Substitutions in an antibody Fv against a CHCH domain-containing protein from Heterotrichida

Target sequence: MSWNFFDSWKSKRSSEKPIKCNEKEMADQESKCKKIYSVWQECVDNCGFNDPVCREKHLDKYYKCVTIQNRMKTYLLDQDLHK

Starting Fv, with each chain numbered sequentially: VH: QVQLPESGPRLVKPSETLSLTCSVSGESISLGIHYYTWIRQHPGKGLEWIGNIDFLGRTFYSPSLKTRLTISIDTSKNQFYLRLNSATAADTAVYYCARLPVIPDFIPEVNDDDYVWGQGTTVTVSS VL: DIVMTQSPLSLPVTPGEPASISCRSSQSDGRYTISNNVDWYLQKPGQSPQLLIYLVSNRFSGVPDRFSGSGSGTYFTLKISRVEAEDVGVYYCMQRTYRQITFGQGTKVEIK

Here is the predicted structure of the unmutated complex.
Amino acid sequence: MSWNFFDSWKSKRSSEKPIKCNEKEMADQESKCKKIYSVWQECVDNCGFNDPVCREKHLDKYYKCVTIQNRMKTYLLDQDLHK
Amino acid sequence: QVQLPESGPRLVKPSETLSLTCSVSGESISLGIHYYTWIRQHPGKGLEWIGNIDFLGRTFYSPSLKTRLTISIDTSKNQFYLRLNSATAADTAVYYCARLPVIPDFIPEVNDDDYVWGQGTTVTVSS
Amino acid sequence: DIVMTQSPLSLPVTPGEPASISCRSSQSDGRYTISNNVDWYLQKPGQSPQLLIYLVSNRFSGVPDRFSGSGSGTYFTLKISRVEAEDVGVYYCMQRTYRQITFGQGTKVEIK
């Protein structure tokens, strides 16, 4: 494994703190992430899975987007448990 | 812990549609970095890939099954499905659903939830 | 289309001895091929497949260190440094591209 461009977000996958949000904000984030995913898929279709732009720009952006949504989801689940 | 139980009829008549459901528990299948996959194993034989689907419904199918095969996904039910039309005795197999990372080298620390197989369900196609 | 060819297809072993299984891909690298995306599975009798090695050489959680993987390009190897009775079953290599998955034919490992 010699892929090093994931170091900063890669190590934080399961330990990130909840992000305060409401249901609309979480839905807006989900919609944003779906668009980023589609752009990444289109890049891979055109340039190949291993293309540096597809991986370093689009895939990285997608994973960061999903990480934020997961932190929002965690916040909303925690709010439900304390109701 | 992510789990992928398979369900559906265990006996299918020839010419009918083989139809299975994989229910994903423990994590949402929306916005993931995983494929959701069907794999089968004929009696006494090796593993055969059937097809993949992502959370947006994009599919890739085995060329040998493509003309009879439909894989679909319902993210609101957290399920994905296998439909294989015009079943024959040659479709008798154990059917597995699985979840596998699209980008395994992108995942910082691979864990038990990144590579998950169902327990398998036996489907018999006979009169 | 990728074909994965395993060798040997049958491997009788004596407990305590090493074992080696090879897998050759019909394709090396390409625009949809993930060059390091070769995994190894063990299917013990009566069980579903279980992951041993992912990305050529990484042991999956709970897999003993007697299992190791290596390889690059089109040639990959799974080694067991000292075979134990619990290691019997069928071993599969698997290569994933972005678009498809391909299994080897399987190698049946059994105690002689």

All structures and binding effects here are computed, so however plausible they seem, they remain unmeasured predictions.

1. Predicted affinity after heavy-chain S28E with light-chain D29Q and T33Q stands below that of the parent sequence, here the starting design. In the parent, heavy-chain Ser28 grazes target Lys73, while light-chain Asp29 grazes target Asn50 and Thr33 hydrogen-bonds to it through the backbone. The variant cannot be placed reliably, so the cause remains unclear.

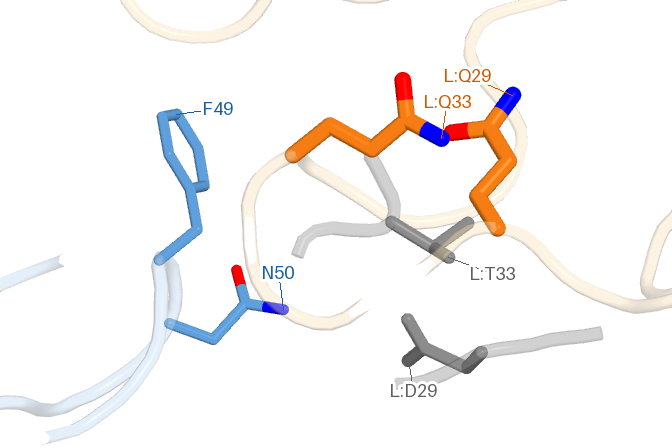
Light-chain T33Q and D29Q with target Phe49 and Asn50; in close-ups, old side chains are gray, new ones orange and target residues blue. Dashes in these pictures mark polar contacts in a single prediction; the text follows the consensus of the predictions, so the two can differ.

2. Following heavy-chain L31N and light-chain T33G, the Fv is predicted to bind about as strongly as before. Heavy-chain Leu31 rests against target Glu30, Cys33, Lys34 and Gln69; asparagine trades this for a backbone hydrogen bond to Gln69. Light-chain Gly33 loses the bond to target Asn50. Neither original side chain seems essential, and the parent stays.

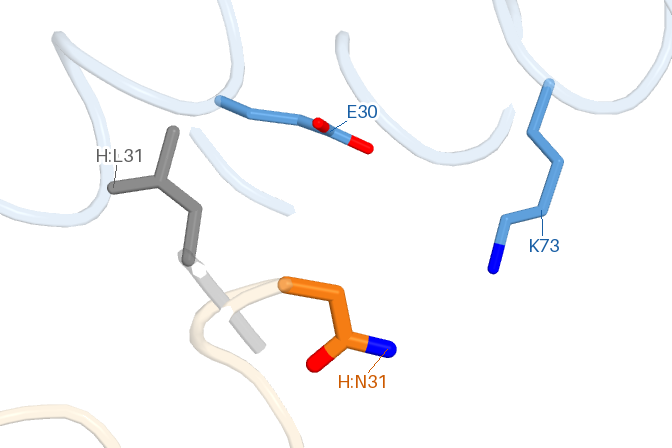
Heavy-chain L31N with target Glu30 and Lys73, the old binder overlaid on the new pose.

3. Heavy-chain F106Y with light-chain R99H merits a look, because the pair hardly moves predicted binding. Heavy-chain Tyr106 keeps phenylalanine's contacts with target Leu59, Asp60 and Tyr63, but leaves Phe5 and Trp9. Light-chain His99 loses arginine's salt bridge to target Asp45. New contacts in the shifted pose may compensate. The parent stays.

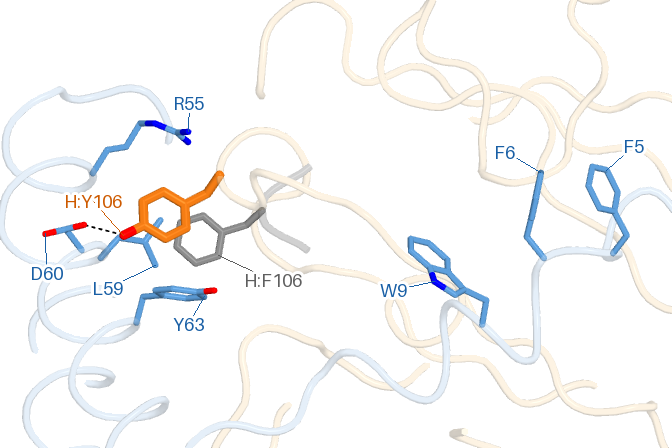
Heavy-chain F106Y with target Phe5, Trp9, Leu59, Asp60 and Tyr63.

4. The computed verdict on heavy-chain L31M and G32I with light-chain L55W is reduced binding. Heavy-chain Met31 moves to target Lys73, while Ile32 takes over much of Leu31's former site and keeps its backbone bond to target Tyr62. Light-chain position 55 stays out of contact. The pose shifts, and heavy-chain Ile103 and light-chain Tyr98 both leave target Phe49, so local packing may come at a distant cost.

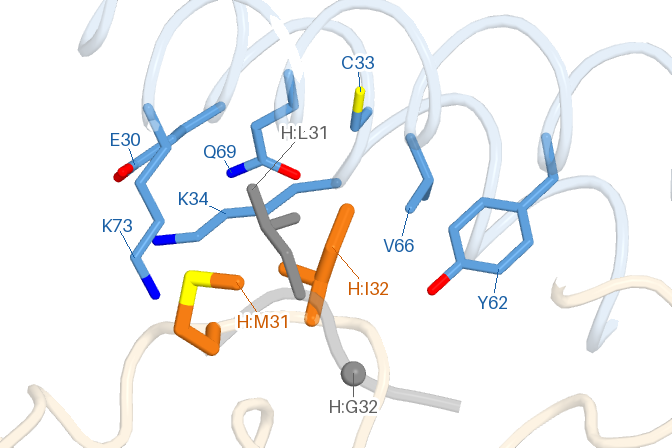
Heavy-chain G32I and L31M with target Cys33, Lys34, Tyr62, Val66, Gln69 and Lys73.

5. When heavy-chain L31N and D54F and light-chain N36T are introduced, the predicted complex is far weaker, with no dependable pose. L31N was tolerated in variant 2, and light-chain Asn36 has no stable target contact. Suspicion therefore falls on D54F, whose ring cannot reproduce aspartate's hydrogen bond to target Tyr37, although its effect is not isolated.

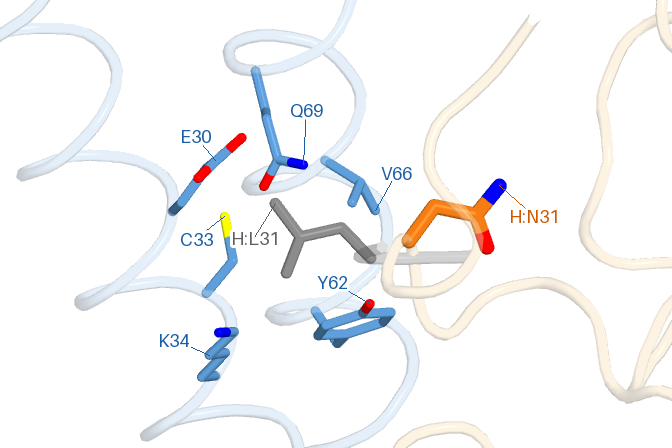
Heavy-chain L31N with target Glu30, Cys33, Lys34 and Gln69.

6. Heavy-chain F106G and I107V are evaluated next, and give a looser predicted binder than the parent sequence. Glycine loses the ring's packing with target Phe5, Trp9, Leu59, Asp60 and Tyr63. Position 107 merely swaps a glancing contact with target Arg13 for one with Trp3 as the pose shifts. Since tyrosine was tolerated at 106, this largely hydrophobic patch probably favors a large ring.

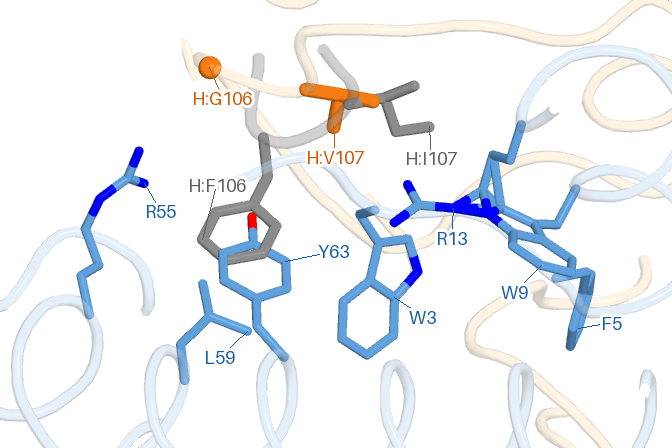
Heavy-chain F106G and I107V with target Trp3, Phe5, Trp9, Arg13, Leu59 and Tyr63.

7. Predicted affinity after heavy-chain I107F and N111D stands above that of the parent sequence. Where isoleucine only brushed target Arg13, phenylalanine lies against both Arg13 and Tyr63. Position 111, previously out of contact, forms a salt bridge with Arg13. An aromatic face and a carboxylate both suit arginine, so either may help. This variant becomes the parent.

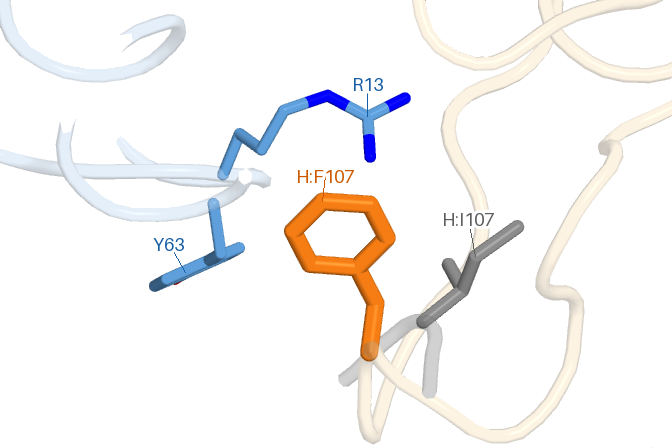
Heavy-chain I107F with target Arg13 and Tyr63.

8. Following heavy-chain D112I with light-chain R31T and Y98K, the Fv is expected to bind more weakly. Heavy-chain Ile112 gains contact with target Trp9, but both light-chain positions disengage as the pose shifts. Arg31 had hydrogen-bonded to the target backbone at Asp45, Asn46 and Phe49; Tyr98 had bonded to target Gln41 and covered Val44 and Phe49. These losses probably outweigh the gain.

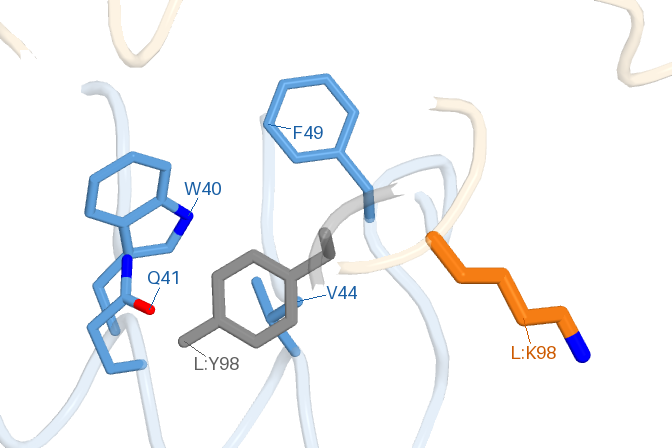
Light-chain Y98K with target Trp40, Gln41, Val44 and Phe49.

9. Heavy-chain H34Y and P108K with light-chain R31Y merit a look, because together they improve predicted binding. Light-chain Tyr31 keeps arginine's backbone bonds with target Asn46 and Phe49, trades Asp45 for Cys47, and lies against Cys47 and Gly48. A flat ring plausibly suits this exposed backbone. Heavy-chain Tyr34 newly skims target Arg13, while position 108 remains without steady contact. The pose also shifts, so credit is uncertain. All three substitutions enter the parent.

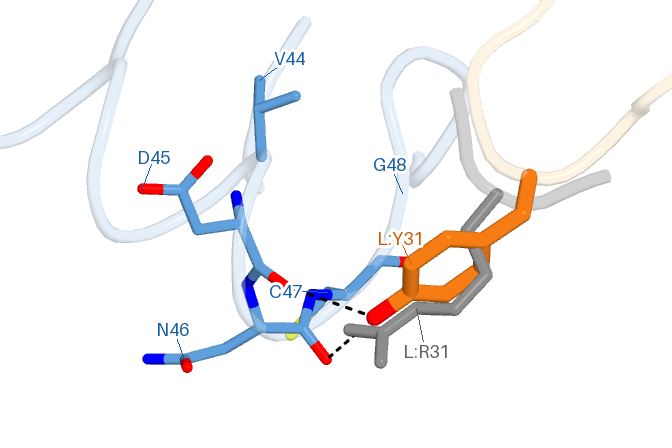
Light-chain R31Y with target Asp45, Asn46, Cys47 and Gly48.

10. The computed verdict on heavy-chain F55L with light-chain F60Y is greatly reduced binding. Heavy-chain Leu55 meets target Lys34 and Tyr37 just as phenylalanine did, and light-chain position 60 stays out of contact. The pose shifts and heavy-chain Asp54 loses its bond to target Gln41. A ring may fit better at 55, but the contacts do not explain so large a drop.

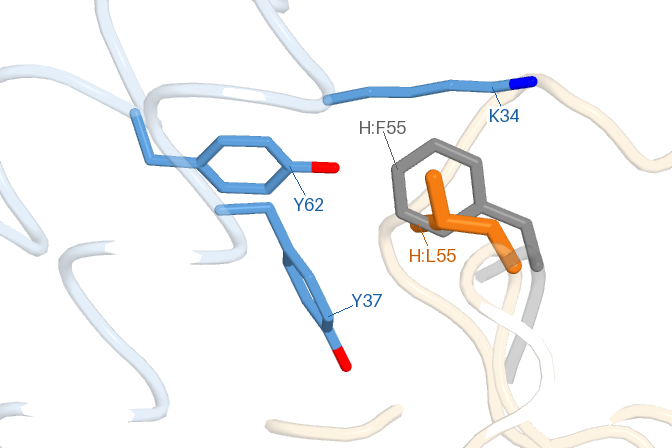
Heavy-chain F55L with target Lys34, Tyr37 and Tyr62, the old binder overlaid on the new pose.

11. When heavy-chain V110W and light-chain T33N are introduced, the predicted complex is about as tight as before. Heavy-chain position 110 gains only a faint contact with target Trp9, and light-chain Asn33 preserves the backbone bond to target Asn50. In the shifted pose, heavy-chain Leu31 and Ile33 reach target Trp9 while Phe106 and Phe107 lose packing, apparently an even exchange. The parent stays.

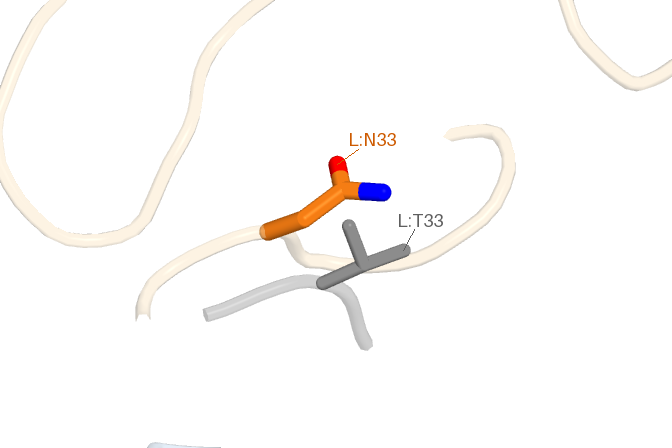
Light-chain T33N, with no target residue near enough to draw.

12. Heavy-chain I33V and R58Y are evaluated next, and give a far looser predicted binder, with no trustworthy pose. Ile33 only grazes target Tyr62 in the parent, whereas Arg58 forms a salt bridge with target Asp45. Neutral tyrosine cannot supply that charge, making R58Y the likelier, though unproven, cause.

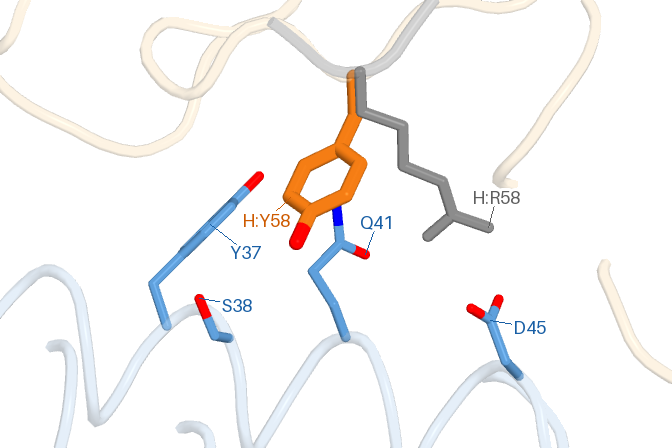
Heavy-chain R58Y with target Tyr37, Ser38, Gln41 and Asp45.

13. Predicted affinity after heavy-chain L31Q, G32K and D111T stands far below that of the parent sequence, and the pose is unresolved. In the parent, Leu31 only brushes target Val66 and Asn70, Gly32 bonds through its backbone to target Tyr62, and Asp111 now hydrogen-bonds to target Ser11 and the Lys12 backbone. Lysine could crowd the Gly32 site, and threonine removes the carboxylate at 111; their effects cannot be separated.

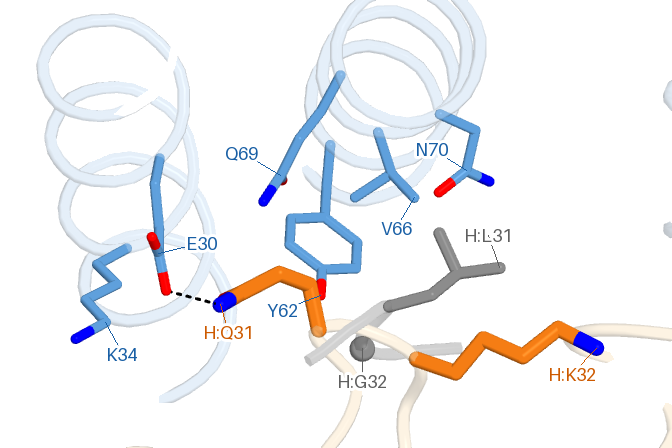
Heavy-chain L31Q and G32K with target Lys34, Tyr62, Val66 and Asn70.

14. Following heavy-chain D54N and light-chain G30P, the Fv is predicted to bind more strongly. Heavy-chain Asp54 bonds only to target Gln41 in the parent, whereas asparagine, whose amide both donates and accepts hydrogen bonds, engages Tyr37 too. Heavy-chain Gly32 also gains a backbone bond to target Tyr37. Light-chain Pro30 newly skims target Asn50 and may stiffen its own loop. Both substitutions enter the parent.

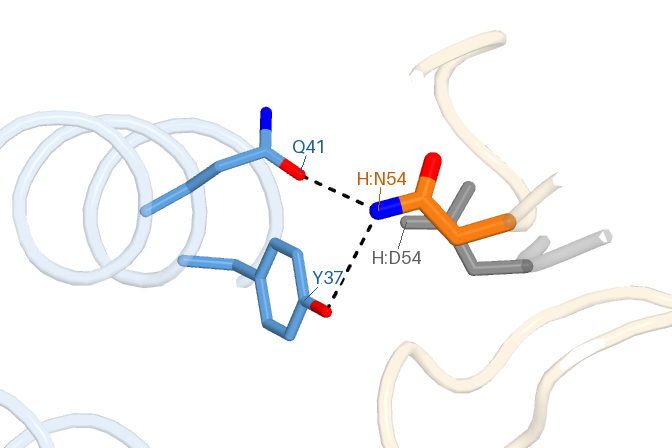
Heavy-chain D54N with target Tyr37 and Gln41.

15. Heavy-chain S28T with L31I merits a look, because the pair leaves predicted binding essentially unchanged. Thr28 turns a marginal contact with target Lys73 into a hydrogen bond, and Ile31 meets target Val66 as leucine did. Light-chain Tyr31 loses its packing with target Cys47. An added hydrogen bond need not bring a net gain, and the parent stays.

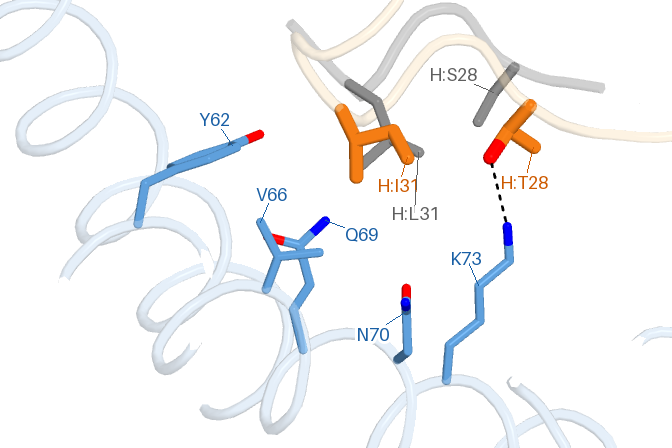
Heavy-chain L31I and S28T with target Val66 and Lys73.

16. The computed verdict on heavy-chain G32I with light-chain Y31F and T33N is greatly reduced binding. Heavy-chain Ile32 keeps the backbone bond to target Tyr62 but loses that to Tyr37, and the pose shifts. Light-chain Phe31 packs more broadly and bonds to the target Phe49 backbone, but lacks tyrosine's bond to Asn46. Light-chain Asn33, tolerated in variant 11, now loses target Asn50. Every variant replacing heavy-chain Gly32 fares worse, suggesting a preference for glycine, though none changes it alone.

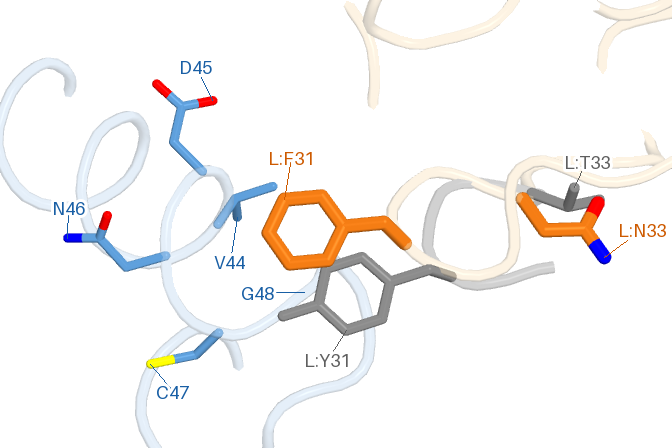
Light-chain Y31F and T33N with target Val44, Asp45, Asn46, Cys47 and Gly48.

The best design is variant 14, carrying heavy-chain H34Y, D54N, I107F, P108K and N111D with light-chain G30P and R31Y. Its predicted binding is far better than that of the starting design, and its modelled interface is moderately confident.

Final sequence: VH: QVQLPESGPRLVKPSETLSLTCSVSGESISLGIYYYTWIRQHPGKGLEWIGNINFLGRTFYSPSLKTRLTISIDTSKNQFYLRLNSATAADTAVYYCARLPVIPDFFKEVDDDDYVWGQGTTVTVSS VL: DIVMTQSPLSLPVTPGEPASISCRSSQSDPYYTISNNVDWYLQKPGQSPQLLIYLVSNRFSGVPDRFSGSGSGTYFTLKISRVEAEDVGVYYCMQRTYRQITFGQGTKVEIK

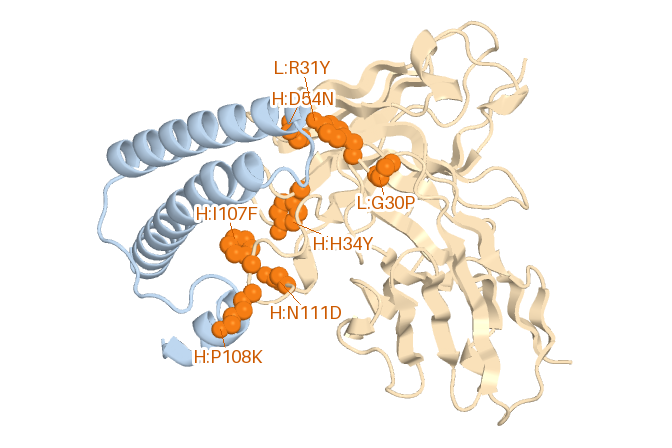
The final complex, with the target pale blue, the binder pale orange and side chains that differ from the start as orange spheres.

The predictions favor hydrophobic and aromatic side chains over the target's helices: heavy-chain Phe55 and Leu56 against target Lys34 and Tyr37, heavy-chain Ile103 against target Trp40, Phe49 and Leu59, and a ring at heavy-chain 106 against target Tyr62, Tyr63 and Val66. On the light chain, they favor Tyr31 along the backbone of target residues 46 to 48, with Ile34 and Tyr98 covering target Phe49.

The favored polar partners are a small hydrogen-bonding side chain at heavy-chain 54 for target Tyr37 and Gln41, and opposite charges at heavy-chain Arg58 and Asp105 for target Asp45 and Arg55. Target Arg13 appears to suit a ring and an acid, finally supplied by heavy-chain Phe107 and Asp114.

Heavy-chain 31 and light-chain 33 appear more forgiving. The predictions discourage bulk at heavy-chain 32, a hydrophobic ring at heavy-chain 54, and losing the charge at heavy-chain 58 or the rings at heavy-chain 55 and 106 and light-chain 98. Each of these cautions is an inference from substitutions made in combination.